Interviewer: What does the binder cover on this target?

Designer: A mixed surface. The target is a RES domain-containing protein from Rhodobacterales, possibly just one domain of it. The binder lies across a glycine-rich loop, a proline-bearing stretch, some greasy side chains and several arginines. That asks for acids in some places, flat or oily side chains in others, and hydrogen bonds to exposed backbone.

Interviewer: Here are the two chains, the second being a 78-residue minibinder.
Target: MRLWRLTKPEFLPALDGEGARLGGGTWNSPGQPMVYTSTSLALAALEVLVNLPAPQRQPGGLPKLVALAVEVDPALIADPGFPARQDVARSREAGDAWLLSAASLGLVVPSRVIPLERNILLNPRHPDMARVGITLTEPFVFDDRLSY
Starting binder: MYNESEKELLERLKNKAERFQYGIDKKKIDSKDPKTKKAKKKLKKISKDDNPSIKDIKEGLNLIKEVFYKFGLFAFEF

Predicted complex (target, then binder):
Amino acid sequence: MRLWRLTKPEFLPALDGEGARLGGGTWNSPGQPMVYTSTSLALAALEVLVNLPAPQRQPGGLPKLVALAVEVDPALIADPGFPARQDVARSREAGDAWLLSAASLGLVVPSRVIPLERNILLNPRHPDMARVGITLTEPFVFDDRLSY
Amino acid sequence: MYNESEKELLERLKNKAERFQYGIDKKKIDSKDPKTKKAKKKLKKISKDDNPSIKDIKEGLNLIKEVFYKFGLFAFEF
């Protein structure tokens, strides 16, 4: 299946989970690497947009990024059916436990931005990361109407 | 667009603050940078407030995001 990740050009190939280790995420504790992907490019764009600081959301401030198409075998993705709204601490605990157990390459998690949609976590330490492919690396520019 | 409760915002702030401190400790965030100092000052003010306002919590979150953006520590939130 095709998954999507947006990143800055200087962080390519961006599958080592270092951004989440240092910059944070809902599903991992500090020091734990994790790769965050979305089931659509539109969802990935919304996830980035809501996390931009205020100056970068204003006209002329939207960053120029790179879109990655990440190909993953769906059989390698577990879906435990997490609720759409869950405490951040419980999500972090679940993500940390999943990373440590190496139970699967991928994990289905709900989007807090679009609760009916899903993001996919990838464990960068999982042996099946060798089966992950990047099939598209393209410039991504937000439409100016997405700034305010 | 959903409005987060005060409890949810405070939990998100605590999570971001832990990652912010981790980035300082690993020297990925310059502790002497004016943006880093401003974020630290705001977090200290919030931690001393028994009942911080939603506006204060959101400002703290934004200041941390500005630091993360400056030092290239992008992450997604879900």
């Amino acid at each position: 299946m095709r998954l999507w990740r947006l990143t800055k050009p200087e962080f390519l190939p961006a599958l080592d989970g270092e951004g989440a280790r240092l910059g944070g995420g809902t599903w991992n504790s500090p020091g734990q690497p994790m790769v965050y992907t979305s089931t659509s490019l539109a969802l990935a764009a919304l996830e980035v947009l809501v996390n931009l600081p205020a100056p970068q959301r204003q006209p002329g401030g939207l960053p120029k990024l790179v879109a990655l198409a990440v190909e993953v075998d769906p059989a390698l993705i577990a879906d435990p059916g997490f609720p759409a709204r869950q405490d951040v601490a419980r999500s972090r605990e679940a993500g940390d436990a999943w990373l440590l157990s190496a139970a699967s390459l991928g994990l289905v998690v709900p989007s807090r931005v679009i609760p009916l949609e899903r993001n996919i976590l990838l464990n960068p330490r999982h042996p099946d990361m060798a089966r992950v492919g990047i099939t598209l690396t393209e410039p991504f520019v937000f439409d100016d109407r997405l700034s305010y | 667009m959903y409005n987060e409760s005060e409890k949810e915002l405070l939990e998100r702030l605590k999570n971001k603050a832990e990652r912010f401190q981790y980035g300082i400790d690993k020297k990925k965030i310059d502790s002497k940078d004016p943006k880093t100092k401003k974020a630290k000052k705001k977090l200290k003010k919030i931690s001393k407030d028994d009942n911080p306002s939603i506006k204060d919590i959101k400002e703290g979150l934004n200041l941390i995001k500005e630091v993360f953006y400056k030092f290239g520590l992008f992450a997604f939130e879900f």
How far can we trust what follows?

Designer: Both the structures and the binding outcomes are computer predictions; nobody has measured them.

Interviewer: At the start, which parts of the binder do the work?

Designer: Helix 1, helix 3 and the C-terminal loop. In helix 1, Glu8 and Glu18 form salt bridges with the target's Arg112 and Arg92, and Arg19 reaches into the glycine-rich loop. In helix 3, Tyr69 lies against the target's Pro53. In the loop, Leu73 meets the target's Leu22, and Phe78 sits by its Tyr36.

Interviewer: The first mutant is S47A, in helix 2 of the binder. What happens?

Designer: Predicted binding is unchanged, so Ser47 stays. Neither serine nor alanine has a steady contact with the target. The likely reason is simply that this position lies outside the interface.

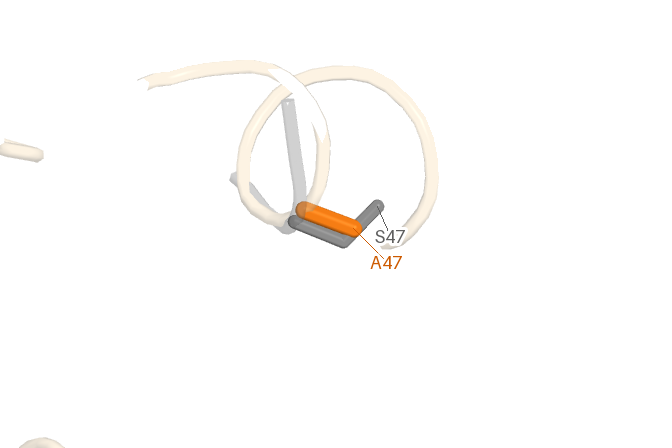
S47A on the binder, with the old side chain gray and the new one orange; no target residue, which would be blue, is close enough to draw. Throughout, dashed lines are the polar contacts of just the one model drawn; the text counts only contacts that most of the models share.

Interviewer: Next is E11S, in helix 1.

Designer: Predicted binding is improved, and Ser11 joins the running best. The old Glu11 sits near the target's Asp87, acid beside acid. Ser11 instead hydrogen-bonds to Asp87 and touches the target's Val88. Removing a repulsion between like charges probably helps.

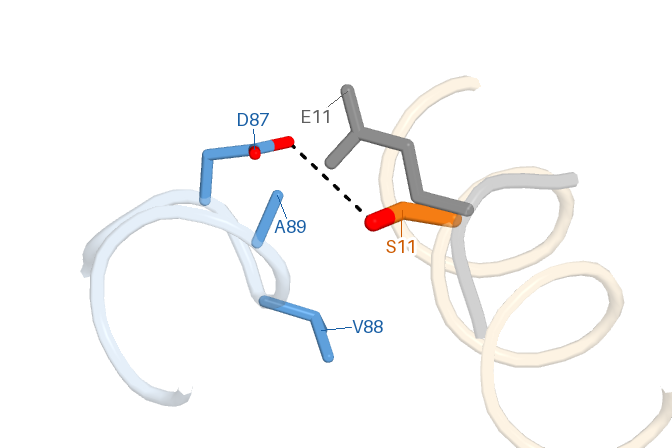
E11S on the binder, beside Asp87, Val88 and Ala89 of the target.

Interviewer: Now S5D, near the start of helix 1.

Designer: It comes out ahead in the prediction and is carried forward. Ser5 has no steady target contact, whereas Asp5 forms a salt bridge with the target's Arg85. An acid facing a basic residue is a plausible source of the gain. The binder's Ser11 also picks up a hydrogen bond to the backbone of the target's Val88.

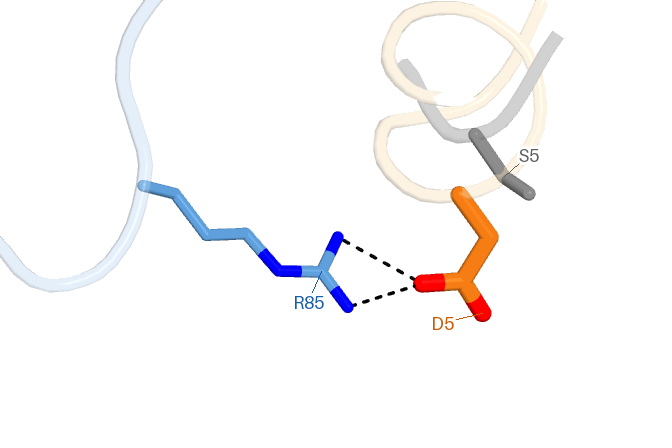
S5D on the binder, beside Arg85 of the target.

Interviewer: Y69Q moves us to helix 3.

Designer: Predicted binding is sharply reduced, so Tyr69 stays. The tyrosine lies against the target's Pro53 and Gln56. Gln69 hydrogen-bonds to Gln56 but loses Pro53. My inference is that a flat aromatic ring suits this proline better than a polar chain does, and the new hydrogen bond doesn't make up for it.

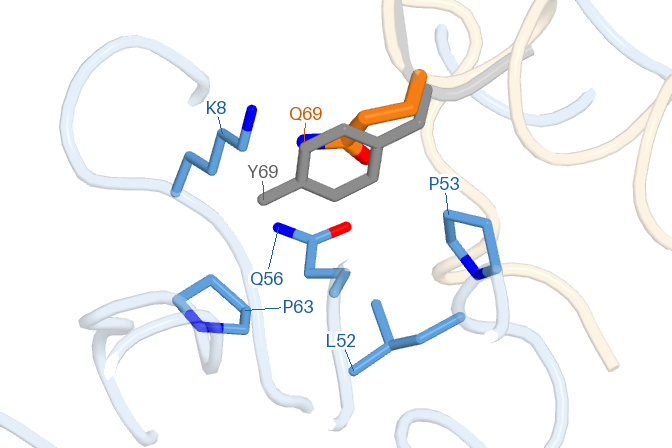
Y69Q on the binder, beside Lys8, Leu52, Pro53, Gln56 and Pro63 of the target.

Interviewer: The next mutant combines S11E + K42I + Y69F, in helices 1, 2 and 3.

Designer: It comes out behind in the prediction, and none of the three edits is kept. Phe69 holds the tyrosine's contacts with the target's Pro53 and Gln56, and position 42 has no steady target contact either way. Glu11 still touches Val88 but loses the serine's hydrogen bonds to Asp87 and to the Val88 backbone. That makes S11E the likeliest culprit, since it returns an acid to an acidic spot, but this mutant can't isolate it.

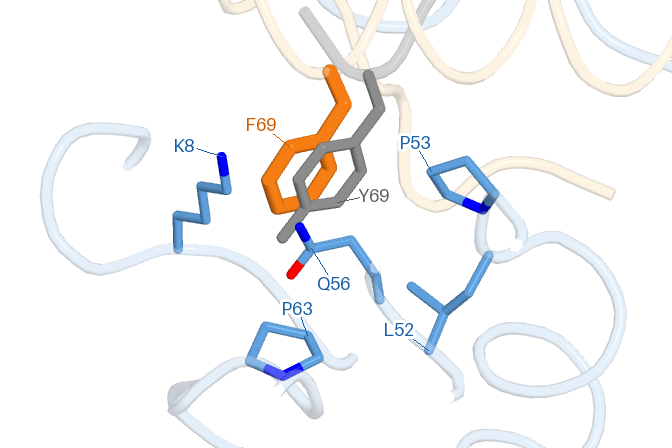
Y69F on the binder, beside Lys8, Leu52, Pro53, Gln56 and Pro63 of the target.

Interviewer: Then E8D + E66M + Y69F, the first in helix 1 and the others in helix 3.

Designer: Predicted binding holds level, and the running best stays as it is. Asp8 keeps the salt bridge with the target's Arg112. Met66 still touches the target's Pro53 and Pro55, and Phe69 still covers Pro53 and Gln56. Each replacement preserves the old contacts, which probably explains the tie, though opposing small effects could also cancel.

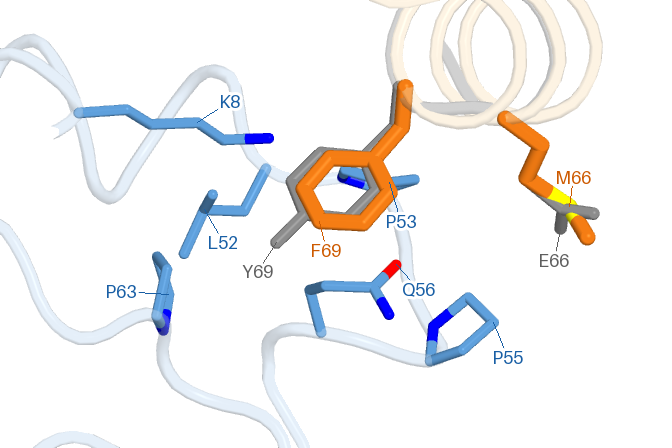
Y69F and E66M on the binder, beside Lys8, Leu52, Pro53, Pro55, Gln56 and Pro63 of the target.

Interviewer: E8P puts a proline in helix 1.

Designer: Predicted binding falls a long way, and Glu8 stays. Pro8 has no charge to offer the target's Arg112, so that salt bridge goes. Asp5 also loses its salt bridge with Arg85, and Ser11 its contacts with Val88. Proline tends to disturb helices, which may be why the neighbors suffer too.

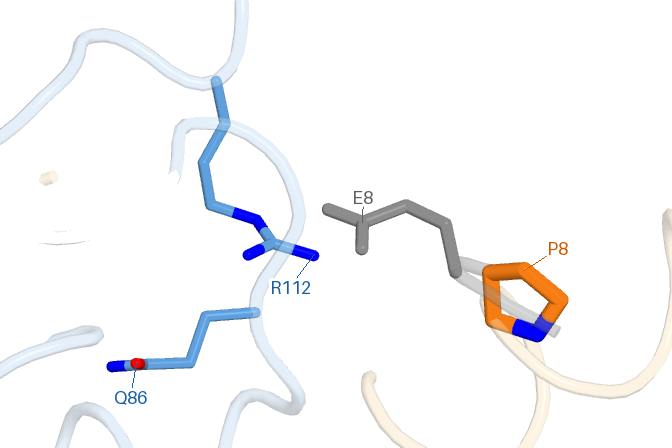
E8P on the binder, beside Gln86 and Arg112 of the target.

Interviewer: Next, D5L + E18R + E66D, two edits in helix 1 and one in helix 3.

Designer: This mutant is far behind in the prediction, and all three edits are dropped. Leu5 loses the salt bridge with the target's Arg85. Arg18 now sits against the target's Arg92, where Glu18 had paired with it. Asp66 keeps Pro53 but gives up Pro55. Losing two acid-to-arginine pairings is a reasonable explanation, but the edits' shares can't be separated.

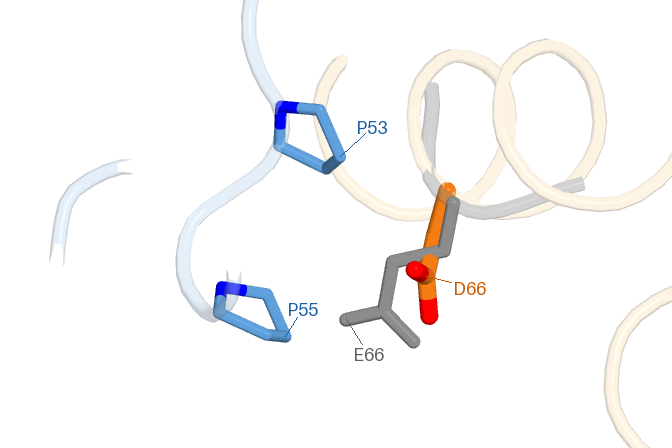
E66D on the binder, beside Pro53 and Pro55 of the target.

Interviewer: D5G + E18I + F76N revisits two of those positions and adds one in the C-terminal loop.

Designer: Predicted binding is again much reduced, and the running best stands. Gly5 and Ile18 can't form the salt bridges with the target's Arg85 and Arg92. Phe76 had rested against a broad greasy patch including Leu6, Phe11, Val48 and Leu65, while Asn76 makes only slight contact with Arg5, Thr7 and Tyr36. Lost charge pairs and lost greasy contact may both matter; the mutant doesn't say which weighs more.

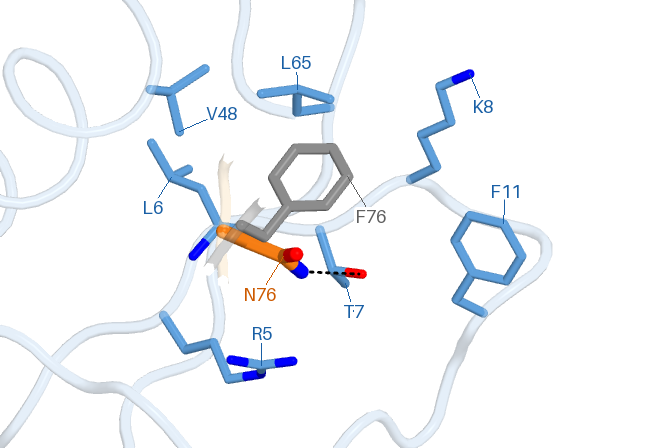
F76N on the binder, beside Arg5, Leu6, Thr7, Lys8, Phe11, Val48 and Leu65 of the target.

Interviewer: Now N15Y + R19A + Y69L, with two edits in helix 1 and one in helix 3.

Designer: It lands far behind the running best in the prediction, so nothing is carried forward. Arg19 had hydrogen-bonded to the backbone of the target's Gly23 and Gly24; Ala19 is too short for that. Tyr15 leaves Val88 for Arg92, and Leu69 loses Pro53. Ser11 also drops its contacts with Asp87 and Val88. The lost hydrogen bonds are a likely part of the cost, but the blame is shared among three edits.

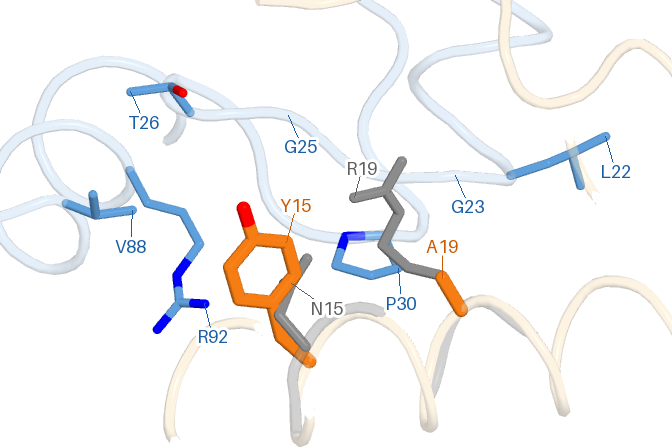
R19A and N15Y on the binder, with the old binder laid onto the new pose, beside Leu22, Gly23, Gly25, Thr26, Pro30, Val88 and Arg92 of the target.

Interviewer: R12Y + Y69H + L73R touches helix 1, helix 3 and the C-terminal loop.

Designer: Predicted binding drops heavily, and the three edits are discarded. Tyr12 gains contacts with the target's Thr26, Val88 and Arg112, and His69 keeps Pro53 and Gln56. Arg73, however, leaves the target's Leu22 for a salt bridge with its Asp16. The binder's Phe74 shifts as well, losing Val48, Asn51 and Leu52. Swapping a greasy contact for a charged one may be what hurts, though three edits move together.

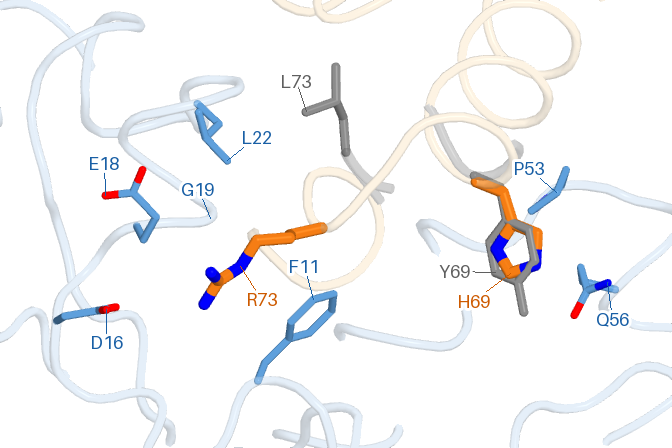
Y69H and L73R on the binder, beside Phe11, Asp16, Glu18, Gly19, Leu22, Pro53 and Gln56 of the target.

Interviewer: Next is N62Q + K65L + F76G, two edits in helix 3 and one in the loop.

Designer: Predicted binding is improved, and all three edits enter the running best. Gln62 keeps a hydrogen bond to the backbone of the target's Ala54 and adds contact with Pro53. Leu65 gives up a backbone hydrogen bond but still covers Asn51 and Pro53. Gly76 loses most of the phenylalanine's greasy contact, while neighboring Ala75 gains a backbone hydrogen bond to Thr7. The contacts point both ways, so I can't credit any one edit.

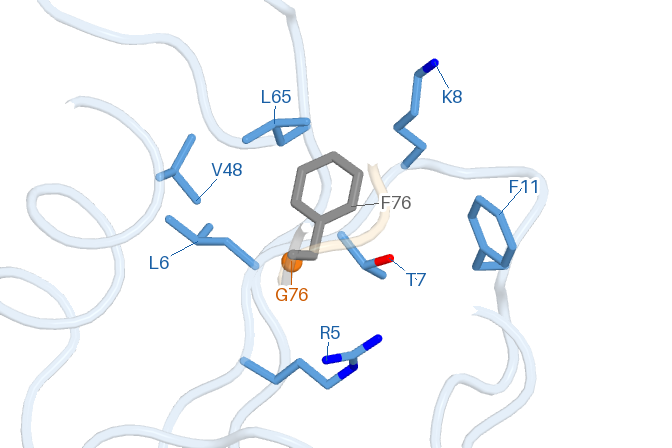
F76G on the binder, beside Arg5, Leu6, Thr7, Lys8, Phe11, Val48 and Leu65 of the target.

Interviewer: L73Y changes only the loop leucine.

Designer: It falls far behind in the prediction, and Leu73 stays. Oddly, Tyr73 still touches the target's Leu22 and adds Gly23. Elsewhere, Asp5 loses a salt bridge with Arg112 that it had gained in the previous mutant. Perhaps the tyrosine is too large here, but the contacts alone don't settle it.

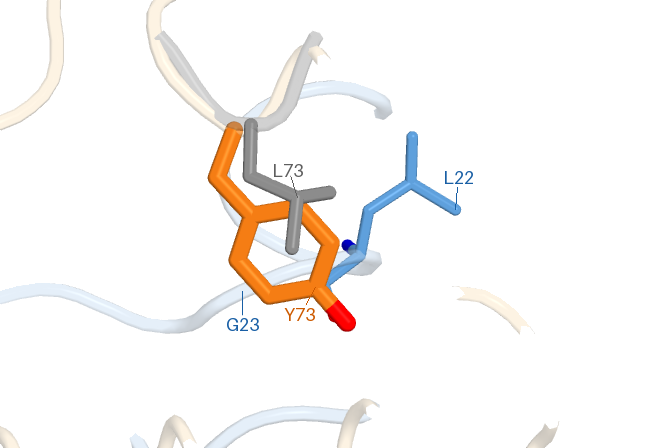
L73Y on the binder, beside Leu22 and Gly23 of the target.

Interviewer: And L73K, at the same position?

Designer: Predicted binding is strongly reduced here too, and leucine remains. Lys73 turns from the target's Leu22 to a salt bridge with its Asp16. The new charge pair evidently doesn't rescue the prediction; a plausible reading is that this site favors a compact, oily side chain.

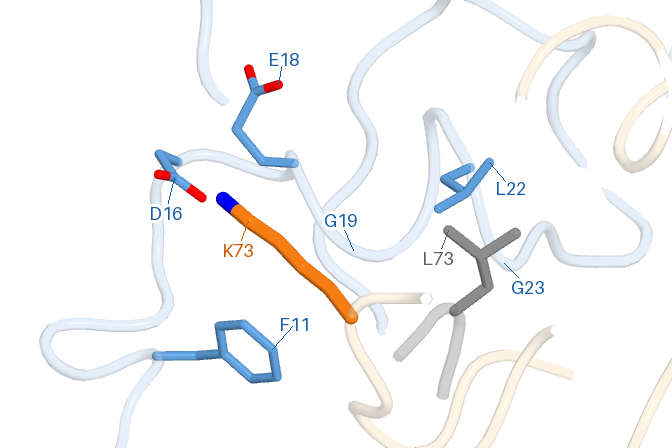
L73K on the binder, beside Phe11, Asp16, Glu18, Gly19, Leu22 and Gly23 of the target.

Interviewer: K26E reverses a charge in helix 1.

Designer: Predicted binding barely moves, so Lys26 stays. Neither side chain has a steady contact with the target. Even a full charge reversal seems to matter little when nothing on the target is near.

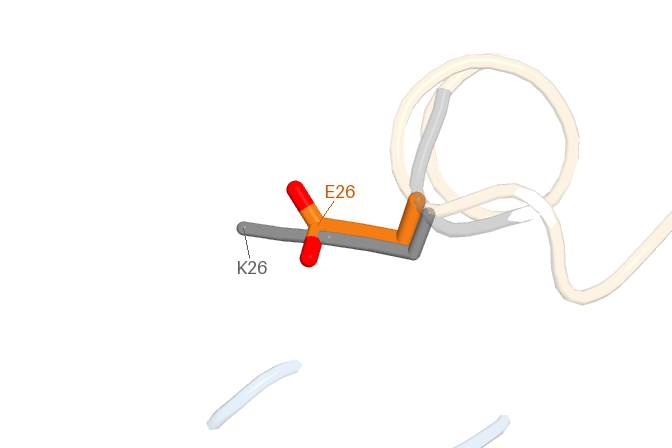
K26E on the binder, with no target residue close enough to draw.

Interviewer: E4R is another charge reversal, near the start of helix 1.

Designer: This one comes out behind in the prediction, and Glu4 is retained. Glu4 makes only slight contact with the target's Arg85, but Arg4 lies right against it, base beside base. Asp5 also loses its salt bridge with the target's Arg112. Repulsion between like charges is the probable reason.

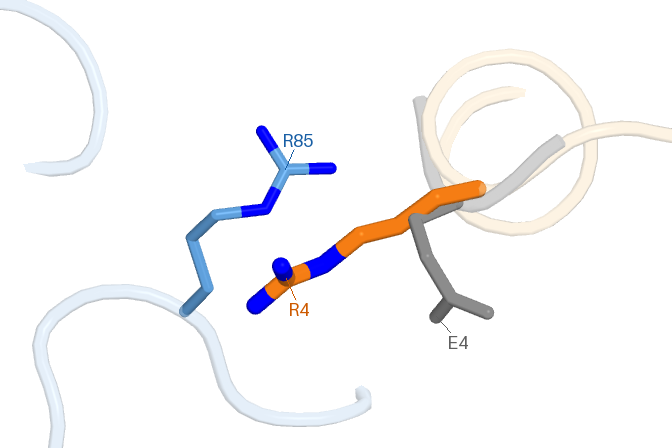
E4R on the binder, beside Arg85 of the target.

Interviewer: Then D5R + Y69K + A75H, across helix 1, helix 3 and the loop.

Designer: Predicted binding is much weaker, and the running best is unchanged. Arg5 makes none of Asp5's salt bridges with the target's Arg85 and Arg112. Lys69 keeps Pro53 but trades Gln56 for Gln58 and Gly61. His75 preserves the backbone hydrogen bonds to Arg5 and Thr7 and even adds contact with Gly19. Losing the acid at position 5 and the ring at position 69 are the likelier problems, but they aren't separated.

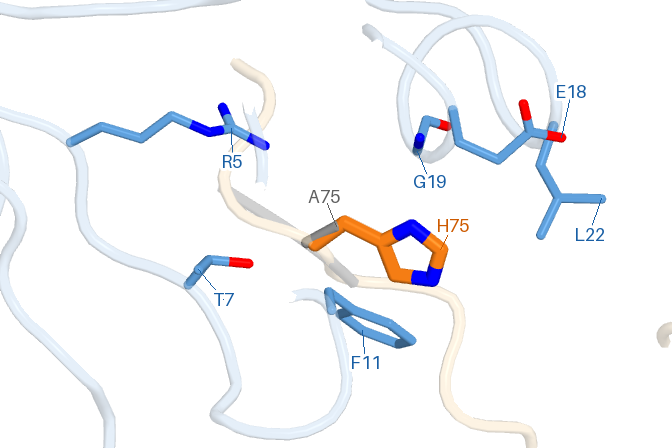
A75H on the binder, beside Arg5, Thr7, Phe11, Glu18, Gly19 and Leu22 of the target.

Interviewer: E8D + E18D + Y22F makes three edits in helix 1.

Designer: It comes out ahead in the prediction, and all three are carried forward. Asp8 keeps the salt bridge with the target's Arg112 but not the one Glu8 had with Arg85. Asp18 still pairs with Arg92, and Phe22 still rests against Pro30. Key contacts survive, yet some others are lost, so the contacts don't explain the gain or show which edit brings it.

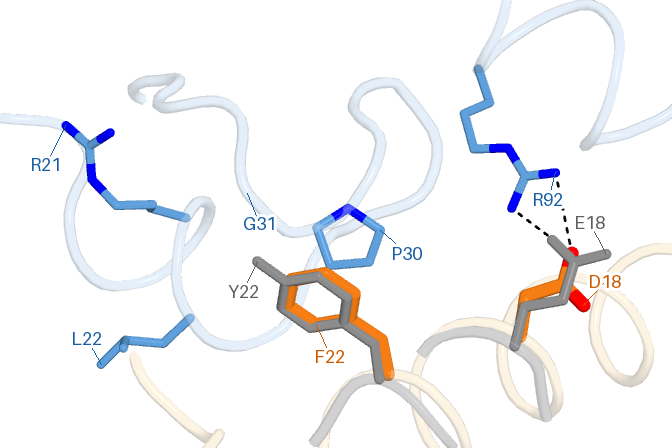
Y22F and E18D on the binder, beside Arg21, Leu22, Pro30, Gly31 and Arg92 of the target.

Interviewer: E66M returns to helix 3, this time alone.

Designer: Predicted binding is about level, so Glu66 stays. Met66 still touches the target's Pro53 but loses Pro55. That contact seems to count for little.

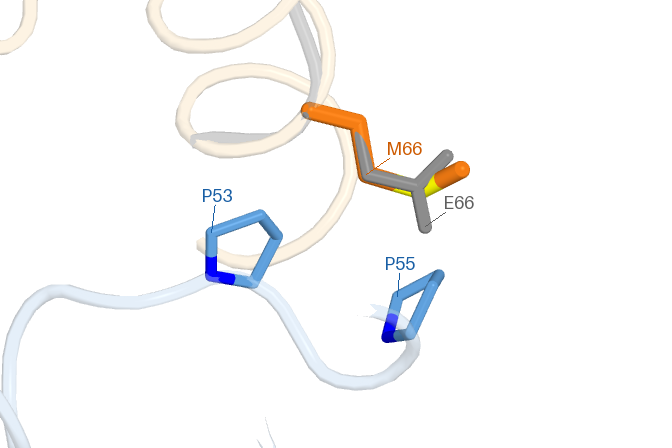
E66M on the binder, beside Pro53 and Pro55 of the target.

Interviewer: Where does that leave the design?

Designer: The overall best is the mutant that added E8D + E18D + Y22F. It also carries E11S, S5D and N62Q + K65L + F76G. Its predicted binding is far better than the starting design's, and the modelled interface is confident.
Final binder: MYNEDEKDLLSRLKNKADRFQFGIDKKKIDSKDPKTKKAKKKLKKISKDDNPSIKDIKEGLQLILEVFYKFGLFAGEF

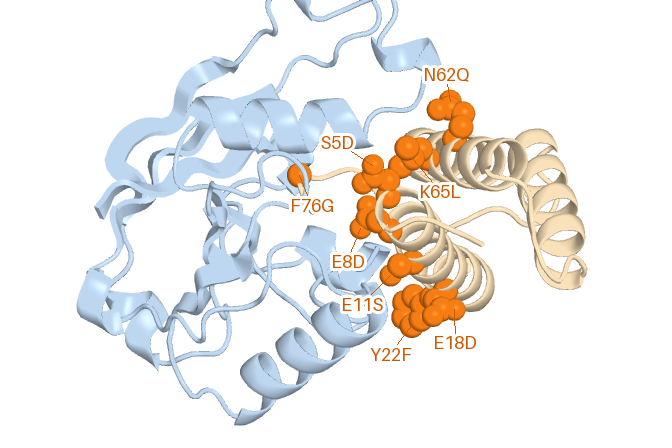
The whole final complex, with the target pale blue, the binder pale orange, and the side chains that differ from the start shown as orange spheres.

Interviewer: So what does this target want from a binder?

Designer: The predictions favor acids in helix 1 facing the target's arginines. Asp5 pairs with Arg85, Asp8 with Arg112 and Asp18 with Arg92. Adding Asp5 helps by itself. Every mutant that removes the acid at 5 or 18 does badly, though always alongside other edits. At position 8, aspartate is tolerated, while proline is costly.

Position 11 wants something small and polar beside Asp87 and Val88: serine beats glutamate directly. Avoid placing a base near Arg85, as E4R does.

In helix 3, position 69 favors an aromatic ring over Pro53. Phenylalanine appears in a mutant that holds level, while glutamine alone is very costly. Leucine, histidine and lysine appear only in poor combinations, so their own effects remain open. Gln62 and Leu65 are good choices as a pair with Gly76, but unproven singly.

In the loop, keep Leu73 against Leu22: arginine, tyrosine and lysine all go with large losses, the last two as single edits. Position 76 is less clear, since glycine arrives in a winning combination and asparagine in a losing one.

Arg19, which hydrogen-bonds to the glycine-rich loop's backbone, looks worth keeping, though its only test is a combined one. Phe74 and Phe78 fill greasy parts of the modelled interface but are never edited, so their importance is inferred from contacts alone. Positions 26 and 47, which touch nothing, offer little to gain.